# Nanobody Variants Against a Bacterial DUF2384 Protein

The target was a bacterial DUF2384 domain-containing protein.

Target sequence: MTFAQKKASISFLQGLRENGIISPRLFAEQFRVDLETLADLAHVPPEAISHVPESELLQDYMRNAASVISTLLESSDLDIERAITWFRHAPLIELGGATAEHYVSQGKTASVHGYVLTLAAGATG

Starting nanobody, numbered sequentially along the chain: EVQLVESGGGLVQPGGSLTLSCAASGSTKGIVIMAWYRQAPGKKRELVAGITIDGGAKYMDSVKGRFTISRDNAKNSVYLQMNSLRAEDTAVYYCAAEVMRGFDFTDYWGQGTLVTVSS

Structure prediction before any mutation:
Amino acid sequence: MTFAQKKASISFLQGLRENGIISPRLFAEQFRVDLETLADLAHVPPEAISHVPESELLQDYMRNAASVISTLLESSDLDIERAITWFRHAPLIELGGATAEHYVSQGKTASVHGYVLTLAAGATG
Amino acid sequence: EVQLVESGGGLVQPGGSLTLSCAASGSTKGIVIMAWYRQAPGKKRELVAGITIDGGAKYMDSVKGRFTISRDNAKNSVYLQMNSLRAEDTAVYYCAAEVMRGFDFTDYWGQGTLVTVSS
Repeated sequence: MTFAQKKASISFLQGLRENGIISPRLFAEQFRVDLETLADLAHVPPEAISHVPESELLQDYMRNAASVISTLLESSDLDIERAITWFRHAPLIELGGATAEHYVSQGKTASVHGYVLTLAAGATG
Repeated sequence: EVQLVESGGGLVQPGGSLTLSCAASGSTKGIVIMAWYRQAPGKKRELVAGITIDGGAKYMDSVKGRFTISRDNAKNSVYLQMNSLRAEDTAVYYCAAEVMRGFDFTDYWGQGTLVTVSS
């Protein structure tokens, strides 16, 4: 991990926060999802986005998704745009073919992190 | 490798409509985005519309409300419905696909199909 990779990761994480929490609006903007989709991914009702943005369930999803992006930025040459594209759209064949977005929504964040680190190790091989 | 074949281009009157089609074949697993670009003579190639594998669509400002991109995953095809066509829409239209393998992103391009909007 280079200084530039660490700086990009820190800047990304800082850009999601507002008022001491991860902002659902800033998160949705960065991840290119609408708020209804975010609610579905986090397993909260849509009105929780505006009424209870500090909800533990909502914050857990956003934190887990952001941690995968942070790992991508720190362990690869992907820029933020490509990392988000990977997270949302890459089929993770060895995990069953769904996306990182799907697996994080299903509570399988550790498996996604392991997959990312395995790919990064092979890329340096 | 991914092969992209466009069809549906031609001559159309201002205010008319046209549907472009693009079929992807070959190693199509890993396609994450399909898009339409266009290039008029003497102009830079520009993104017209793009669509993700989950159906999320984006459009350049000048075509919003007139053009619609759609995708048929079963046929590995993308379509561009062009309505209320204007002379400024005259261009060669290119289908493009972005394919992700591991951390590598590779763009594939069709050969283009000509759209002429003229009286």

All structures and changes in binding were computed, and none was checked by experiment.

## Design 1: Thr52 to Ile and Glu98 to Tyr

When the binder's Thr52 was changed to Ile and its Glu98 to Tyr, predicted binding went down. The pair removed a hydroxyl from CDR2 and a negative charge from CDR3. Neither the start nor the variant could be placed reliably on the target, so contacts offered no explanation. The start remained the incumbent, the best design so far.

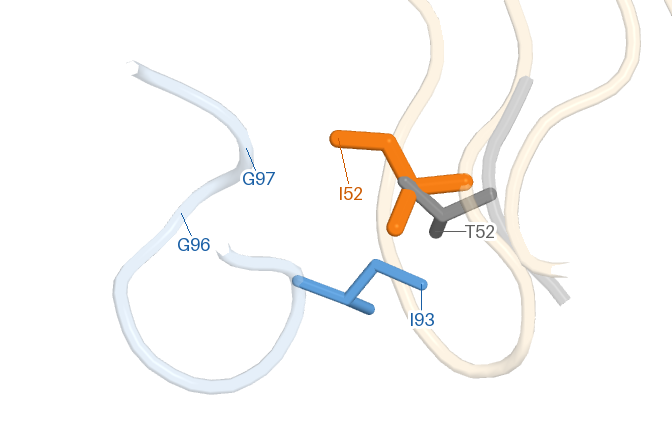
Thr52 to Ile near target Ile93, Gly96 and Gly97, with the old binder laid onto the new pose, the old side chain gray, the new one orange and target residues blue. In every panel, a dashed line is a polar contact in that particular model; a bond that most other predictions lack is treated as absent in the text.

## Design 2: Val32 to Tyr and Glu98 to Trp

The substitutions Val32 to Tyr and Glu98 to Trp reduced predicted affinity. They put large aromatic rings into CDR1 and CDR3, but the binding geometry stayed uncertain, and the loss could not be assigned to either one.

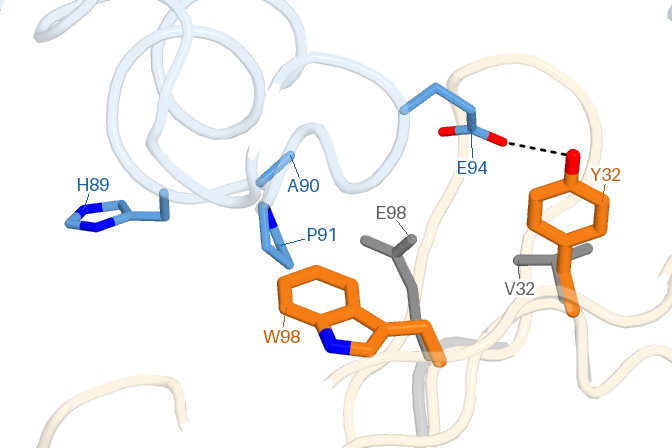
Val32 to Tyr and Glu98 to Trp near target His89, Ala90, Pro91 and Glu94, with the old binder laid onto the new pose.

## Design 3: Gly102 to Trp

The modelled grip of the Gly102 to Trp variant loosened. Glycine allows backbone turns that other residues adopt poorly, so tryptophan may have strained CDR3, although no dependable contacts supported this inference.

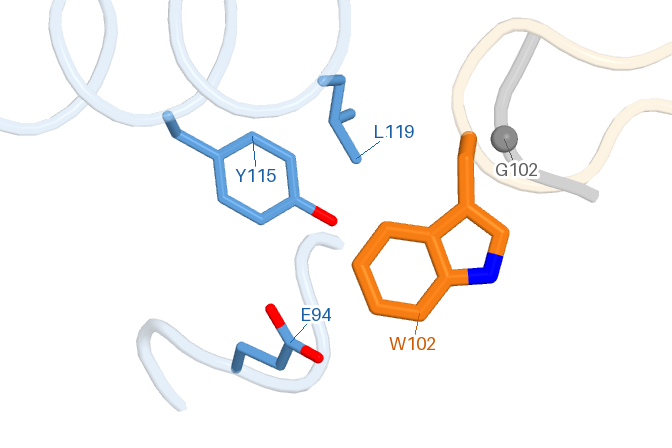
Gly102 to Trp, with target Glu94, Tyr115 and Leu119.

## Design 4: Gly102 to Leu

Applied to the incumbent, Gly102 to Leu was predicted to disfavor binding. The complex was again uncertain. An aromatic and an aliphatic replacement had now both lost ground, suggesting that this position needed glycine's small size or flexibility.

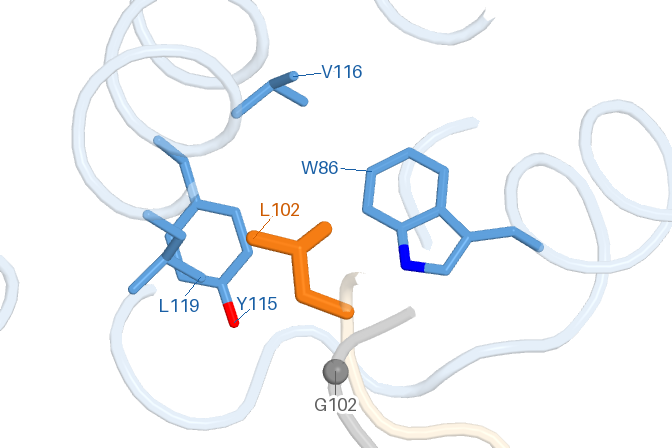
Gly102 to Leu, with target Trp86, Tyr115, Val116 and Leu119.

## Design 5: Lys58 to Trp

For Lys58 to Trp, the computed direction of binding was downward. A flexible, positively charged CDR2 side chain gave way to a rigid ring system, but without a trustworthy pose the cause remained open.

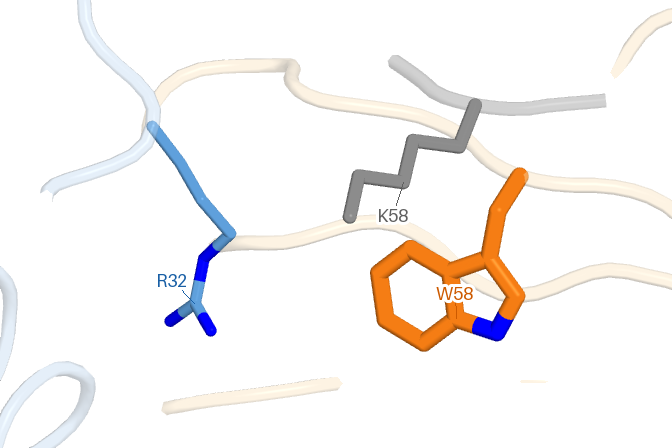
Lys58 to Trp, with target Arg32.

## Design 6: Glu98 to Arg

Glu98 to Arg was evaluated next, and the result was a looser predicted binder than the incumbent. The substitution reversed a charge in CDR3, though no binding partner could be identified with confidence. The starting sequence was retained.

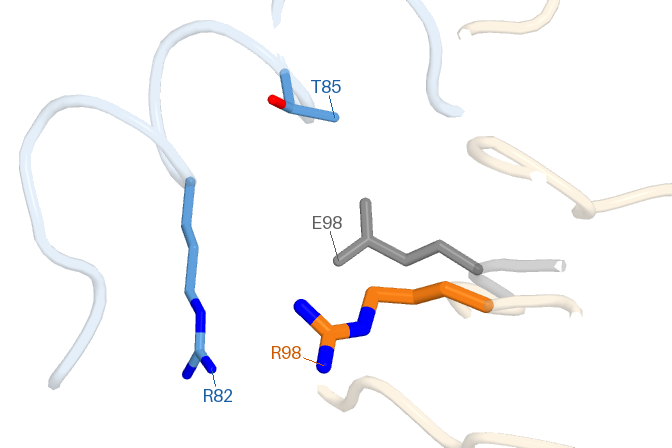
Glu98 to Arg, with target Arg82 and Thr85.

## Design 7: Phe103 to Leu

When Phe103 in CDR3 was changed to Leu, predicted binding went up. The nanobody now took a well-defined position, with Leu103 resting against Trp86, Leu119 and Ala120 on the target's helices. These residues formed a hydrophobic patch, which a branched aliphatic side chain plausibly fitted better than a larger, flat ring. Leu103 was carried forward in the new incumbent.

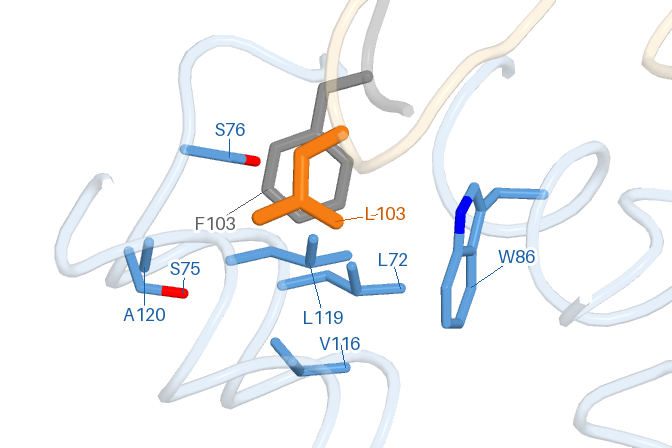
Phe103 to Leu, with target residues including Trp86, Val116, Leu119 and Ala120.

## Design 8: Val32 to Ile and Asp54 to Ser

Together, Val32 to Ile and Asp54 to Ser lowered the expected affinity. In the incumbent, Val32 of CDR1 lay against target Thr85 and His89, while Asp54 of CDR2 touched the same histidine and formed a salt bridge with target Arg88. The variant could not be positioned reliably. Loss of the charge pair or crowding by isoleucine could have been responsible.

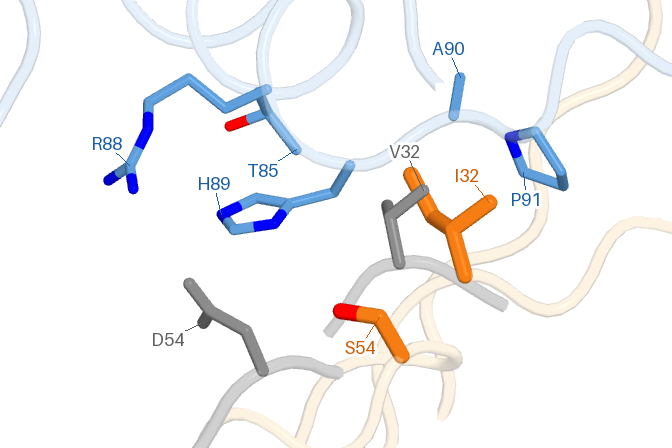
Val32 to Ile and Asp54 to Ser, with target residues including Thr85, Arg88 and His89.

## Design 9: Leu103 to Tyr

The predicted hold of the Leu103 to Tyr variant on the target loosened. Leucine's contacts with target Trp86, Leu119 and Ala120 gave way to an uncertain pose. Both tyrosine and phenylalanine had now ranked below leucine, suggesting that the patch accommodated aromatic rings poorly.

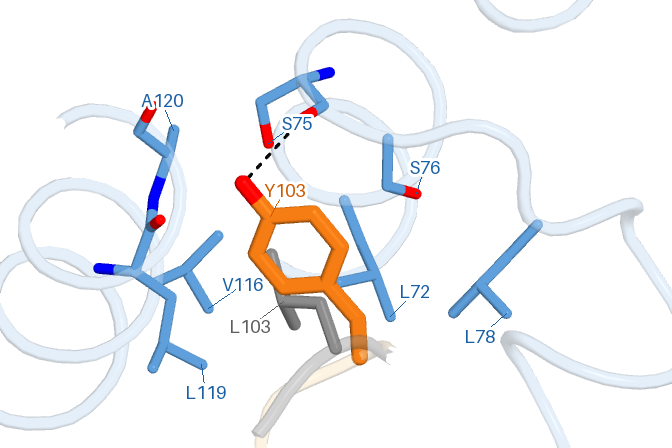
Leu103 to Tyr, with target residues including Leu72, Leu78, Leu119 and Ala120.

## Design 10: Leu103 to Glu

Introduced into the incumbent, Leu103 to Glu disfavored modelled binding. No reliable interface remained. Glutamate is fairly close to leucine in size, so the likelier problem was the cost of stripping water from a carboxylate beside the target's nonpolar patch.

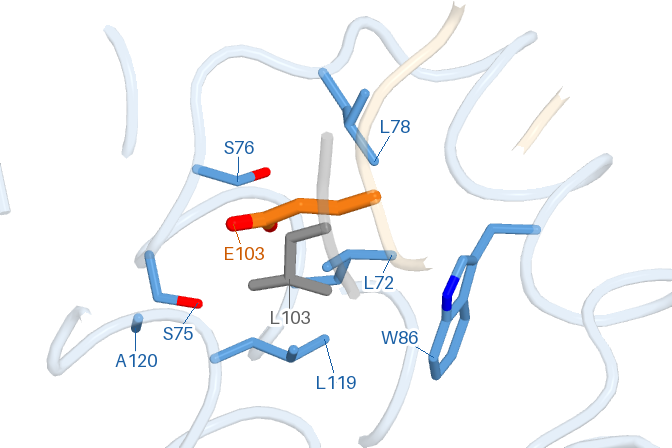
Leu103 to Glu, with target residues including Trp86, Leu119 and Ala120.

## Design 11: Glu98 to Arg

For Glu98 to Arg, now in the Leu103 background, the predicted change in binding was downward. The incumbent's Glu98 formed a salt bridge with target Arg82, whereas the variant's placement was doubtful. Arginine would turn that attraction into repulsion, an interpretation also consistent with Design 6.

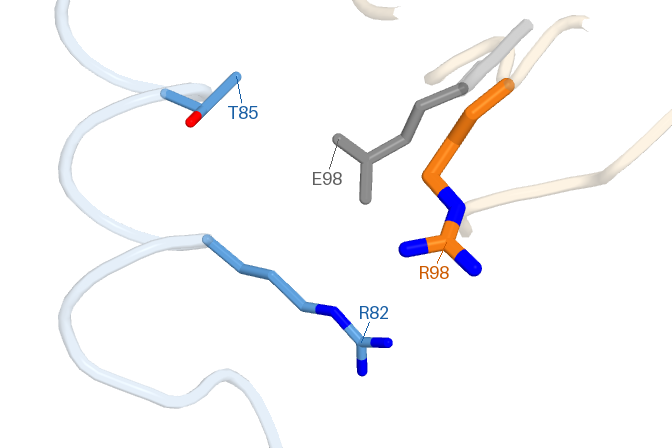
Glu98 to Arg, with target Arg82 and Thr85.

## Design 12: Gly30 to Lys

Gly30 to Lys gave a binder expected to be looser than the incumbent. Gly30 in CDR1 only grazed target Pro91, and the lysine's contacts could not be established. So marginal a contact explained little, although the loop may have depended on glycine for its shape.

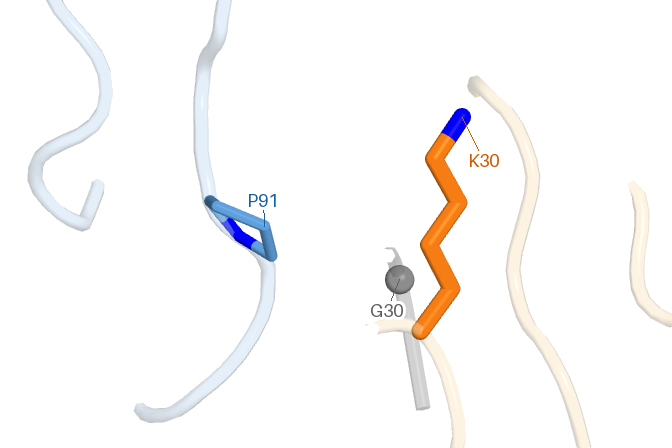
Gly30 to Lys, with target Pro91.

## Design 13: Gly102 to Ser and Leu103 to Asp

When Gly102 was changed to Ser and Leu103 to Asp, predicted binding fell sharply. The backbone of Gly102 had made a hydrogen bond to target Trp86, beside the hydrophobic contacts of Leu103, but the variant had no settled position. Serine may have disturbed the loop while aspartate brought charge to a nonpolar surface. Their separate shares of the loss were unknown.

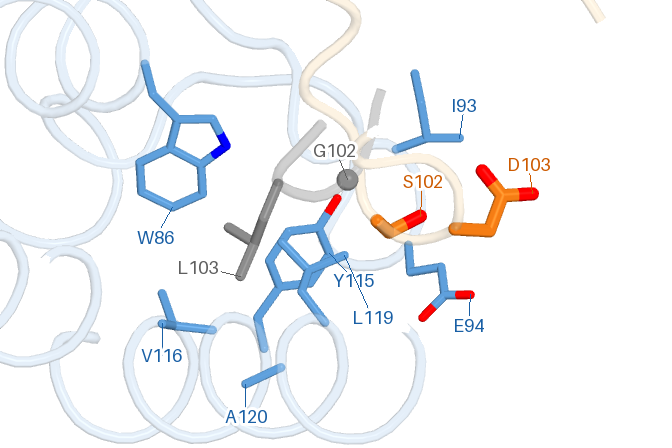
Gly102 to Ser and Leu103 to Asp, with target residues including Trp86, Leu119 and Ala120.

## Design 14: Gly30 to Ala and Glu98 to Gly

The substitutions Gly30 to Ala and Glu98 to Gly reduced computed affinity. The first added a methyl group where the binder had brushed target Pro91, and the second removed the acid that paired with target Arg82. The pose became uncertain. Each position had already proved sensitive alone, so either could have contributed, and the incumbent stood.

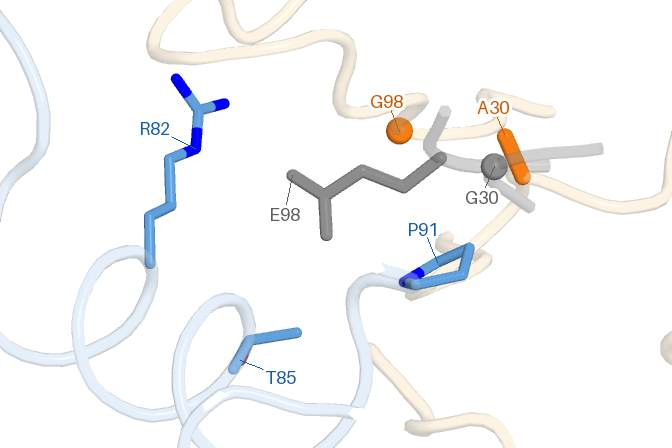
Gly30 to Ala and Glu98 to Gly, with target Arg82, Thr85 and Pro91.

## Design 15: Met100 to Val

The modelled grip of the Met100 to Val variant tightened greatly. Met100 in CDR3 had lain across target Arg82, Thr85 and Trp86. The shorter valine instead met target Ala90, in the adjoining loop, and the binder's Phe105 gained contacts with target Thr85 and Trp86.

Methionine had perhaps occupied a helical surface better suited to the phenylalanine ring. On that reading, shortening one side chain let a neighbor fit more closely. Val100 joined Leu103 in the incumbent.

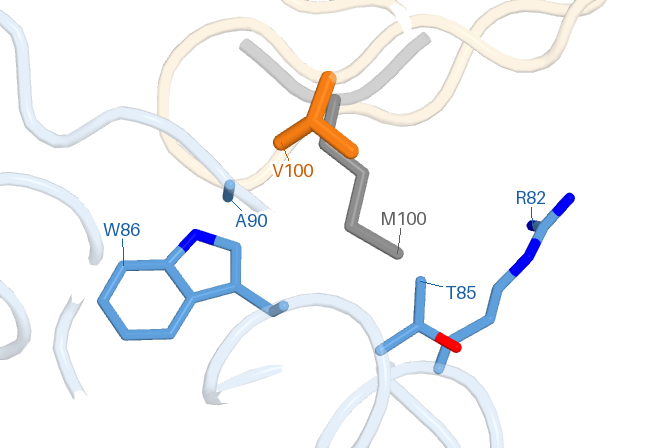
Met100 to Val, with target Arg82, Thr85, Trp86 and Ala90.

## Design 16: Lys29 to Ile and Ile53 to Arg

Applied together, Lys29 to Ile and Ile53 to Arg were predicted to favor binding. Lys29 in CDR1 had lacked a consistent partner, whereas Ile29 made a hydrophobic contact with target Ile93. In CDR2, Ile53 had touched target His89, while Arg53 lay against target Pro91, possibly through the nonpolar part of its long side chain. Either contact with this target loop could have supplied the gain, and both substitutions were carried forward.

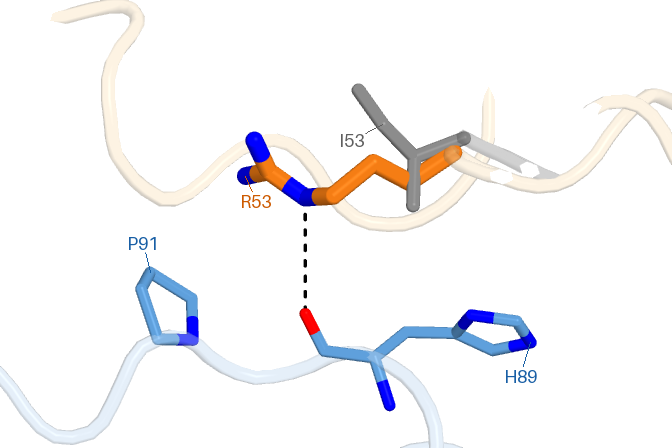
Ile53 to Arg, with target His89 and Pro91.

## Design 17: Ile29 to Leu

For Ile29 to Leu, computed binding showed no clear movement in either direction. Both isomers contacted target Ile93, suggesting that the position of the side-chain branch mattered little here. The incumbent kept Ile29.

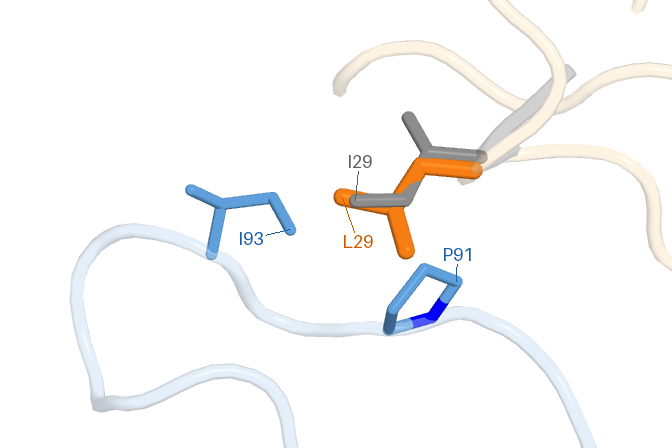
Ile29 to Leu, with target Pro91 and Ile93.

## Design 18: Asp107 to Glu

Asp107 to Glu gave a binder predicted to be about as tight as the incumbent. Asp107 in CDR3 formed a salt bridge with target Arg82, while the longer glutamate found no lasting contact. That bridge apparently contributed little, perhaps because the binder's Glu98 already paired with the same arginine. Asp107 was retained.

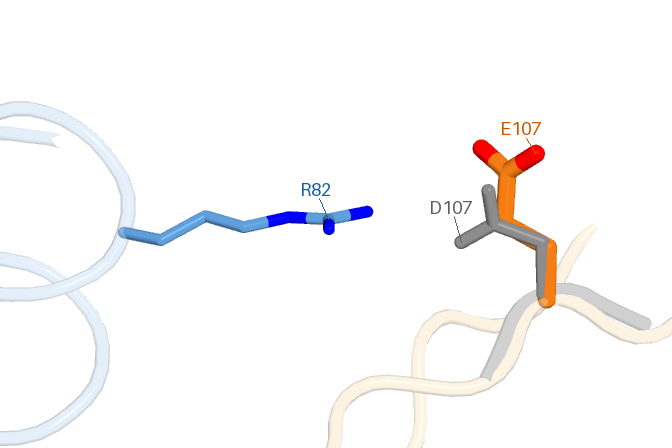
Asp107 to Glu, with target Arg82.

## The Highest-Ranked Design

Design 16 was the best of the series, with predicted binding far better than that of the start and a confidently modelled interface. It carried Lys29 to Ile, Ile53 to Arg, Met100 to Val and Phe103 to Leu.

Final sequence: EVQLVESGGGLVQPGGSLTLSCAASGSTIGIVIMAWYRQAPGKKRELVAGITRDGGAKYMDSVKGRFTISRDNAKNSVYLQMNSLRAEDTAVYYCAAEVVRGLDFTDYWGQGTLVTVSS

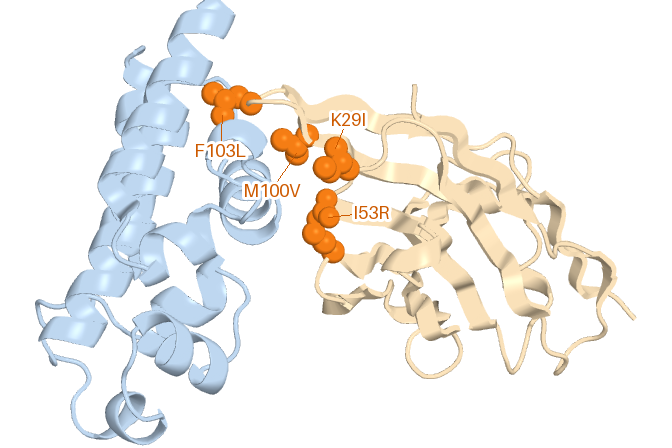
The whole final complex, with the target pale blue, the binder pale orange and the side chains that differ from the start as orange spheres.

## What the Predictions Favored

The predictions favored a hydrophobic CDR3 with carefully sized side chains. Leucine suited position 103, against target Trp86, Leu119 and Ala120. A compact valine at 100 met target Ala90, while the binder's Phe105 covered target Leu78, Arg82, Thr85 and Trp86. Glycine was preferred at 102, where its backbone hydrogen-bonded to target Trp86.

Acidic binder residues complemented the target's arginines. Glu98, opposite target Arg82, had the best support, whereas the bridge from Asp107 appeared dispensable. Asp54 paired with target Arg88, although its contribution was never isolated.

CDR1 and CDR2 completed the interface. The binder's Val32, Ile33 and Thr52 together covered target Thr85, His89 and Ala90. Isoleucine or leucine at 29 met target Ile93 and was favored in combination with Arg53 against target Pro91.

The predictions argued against aromatic or acidic residues at binder position 103, bulky residues at 102, methionine at 100, arginine at 98, lysine at 30 and tryptophan at 58. Every design that introduced an aromatic ring ranked lower, and the clearest predicted gains came from smaller aliphatic side chains in CDR3.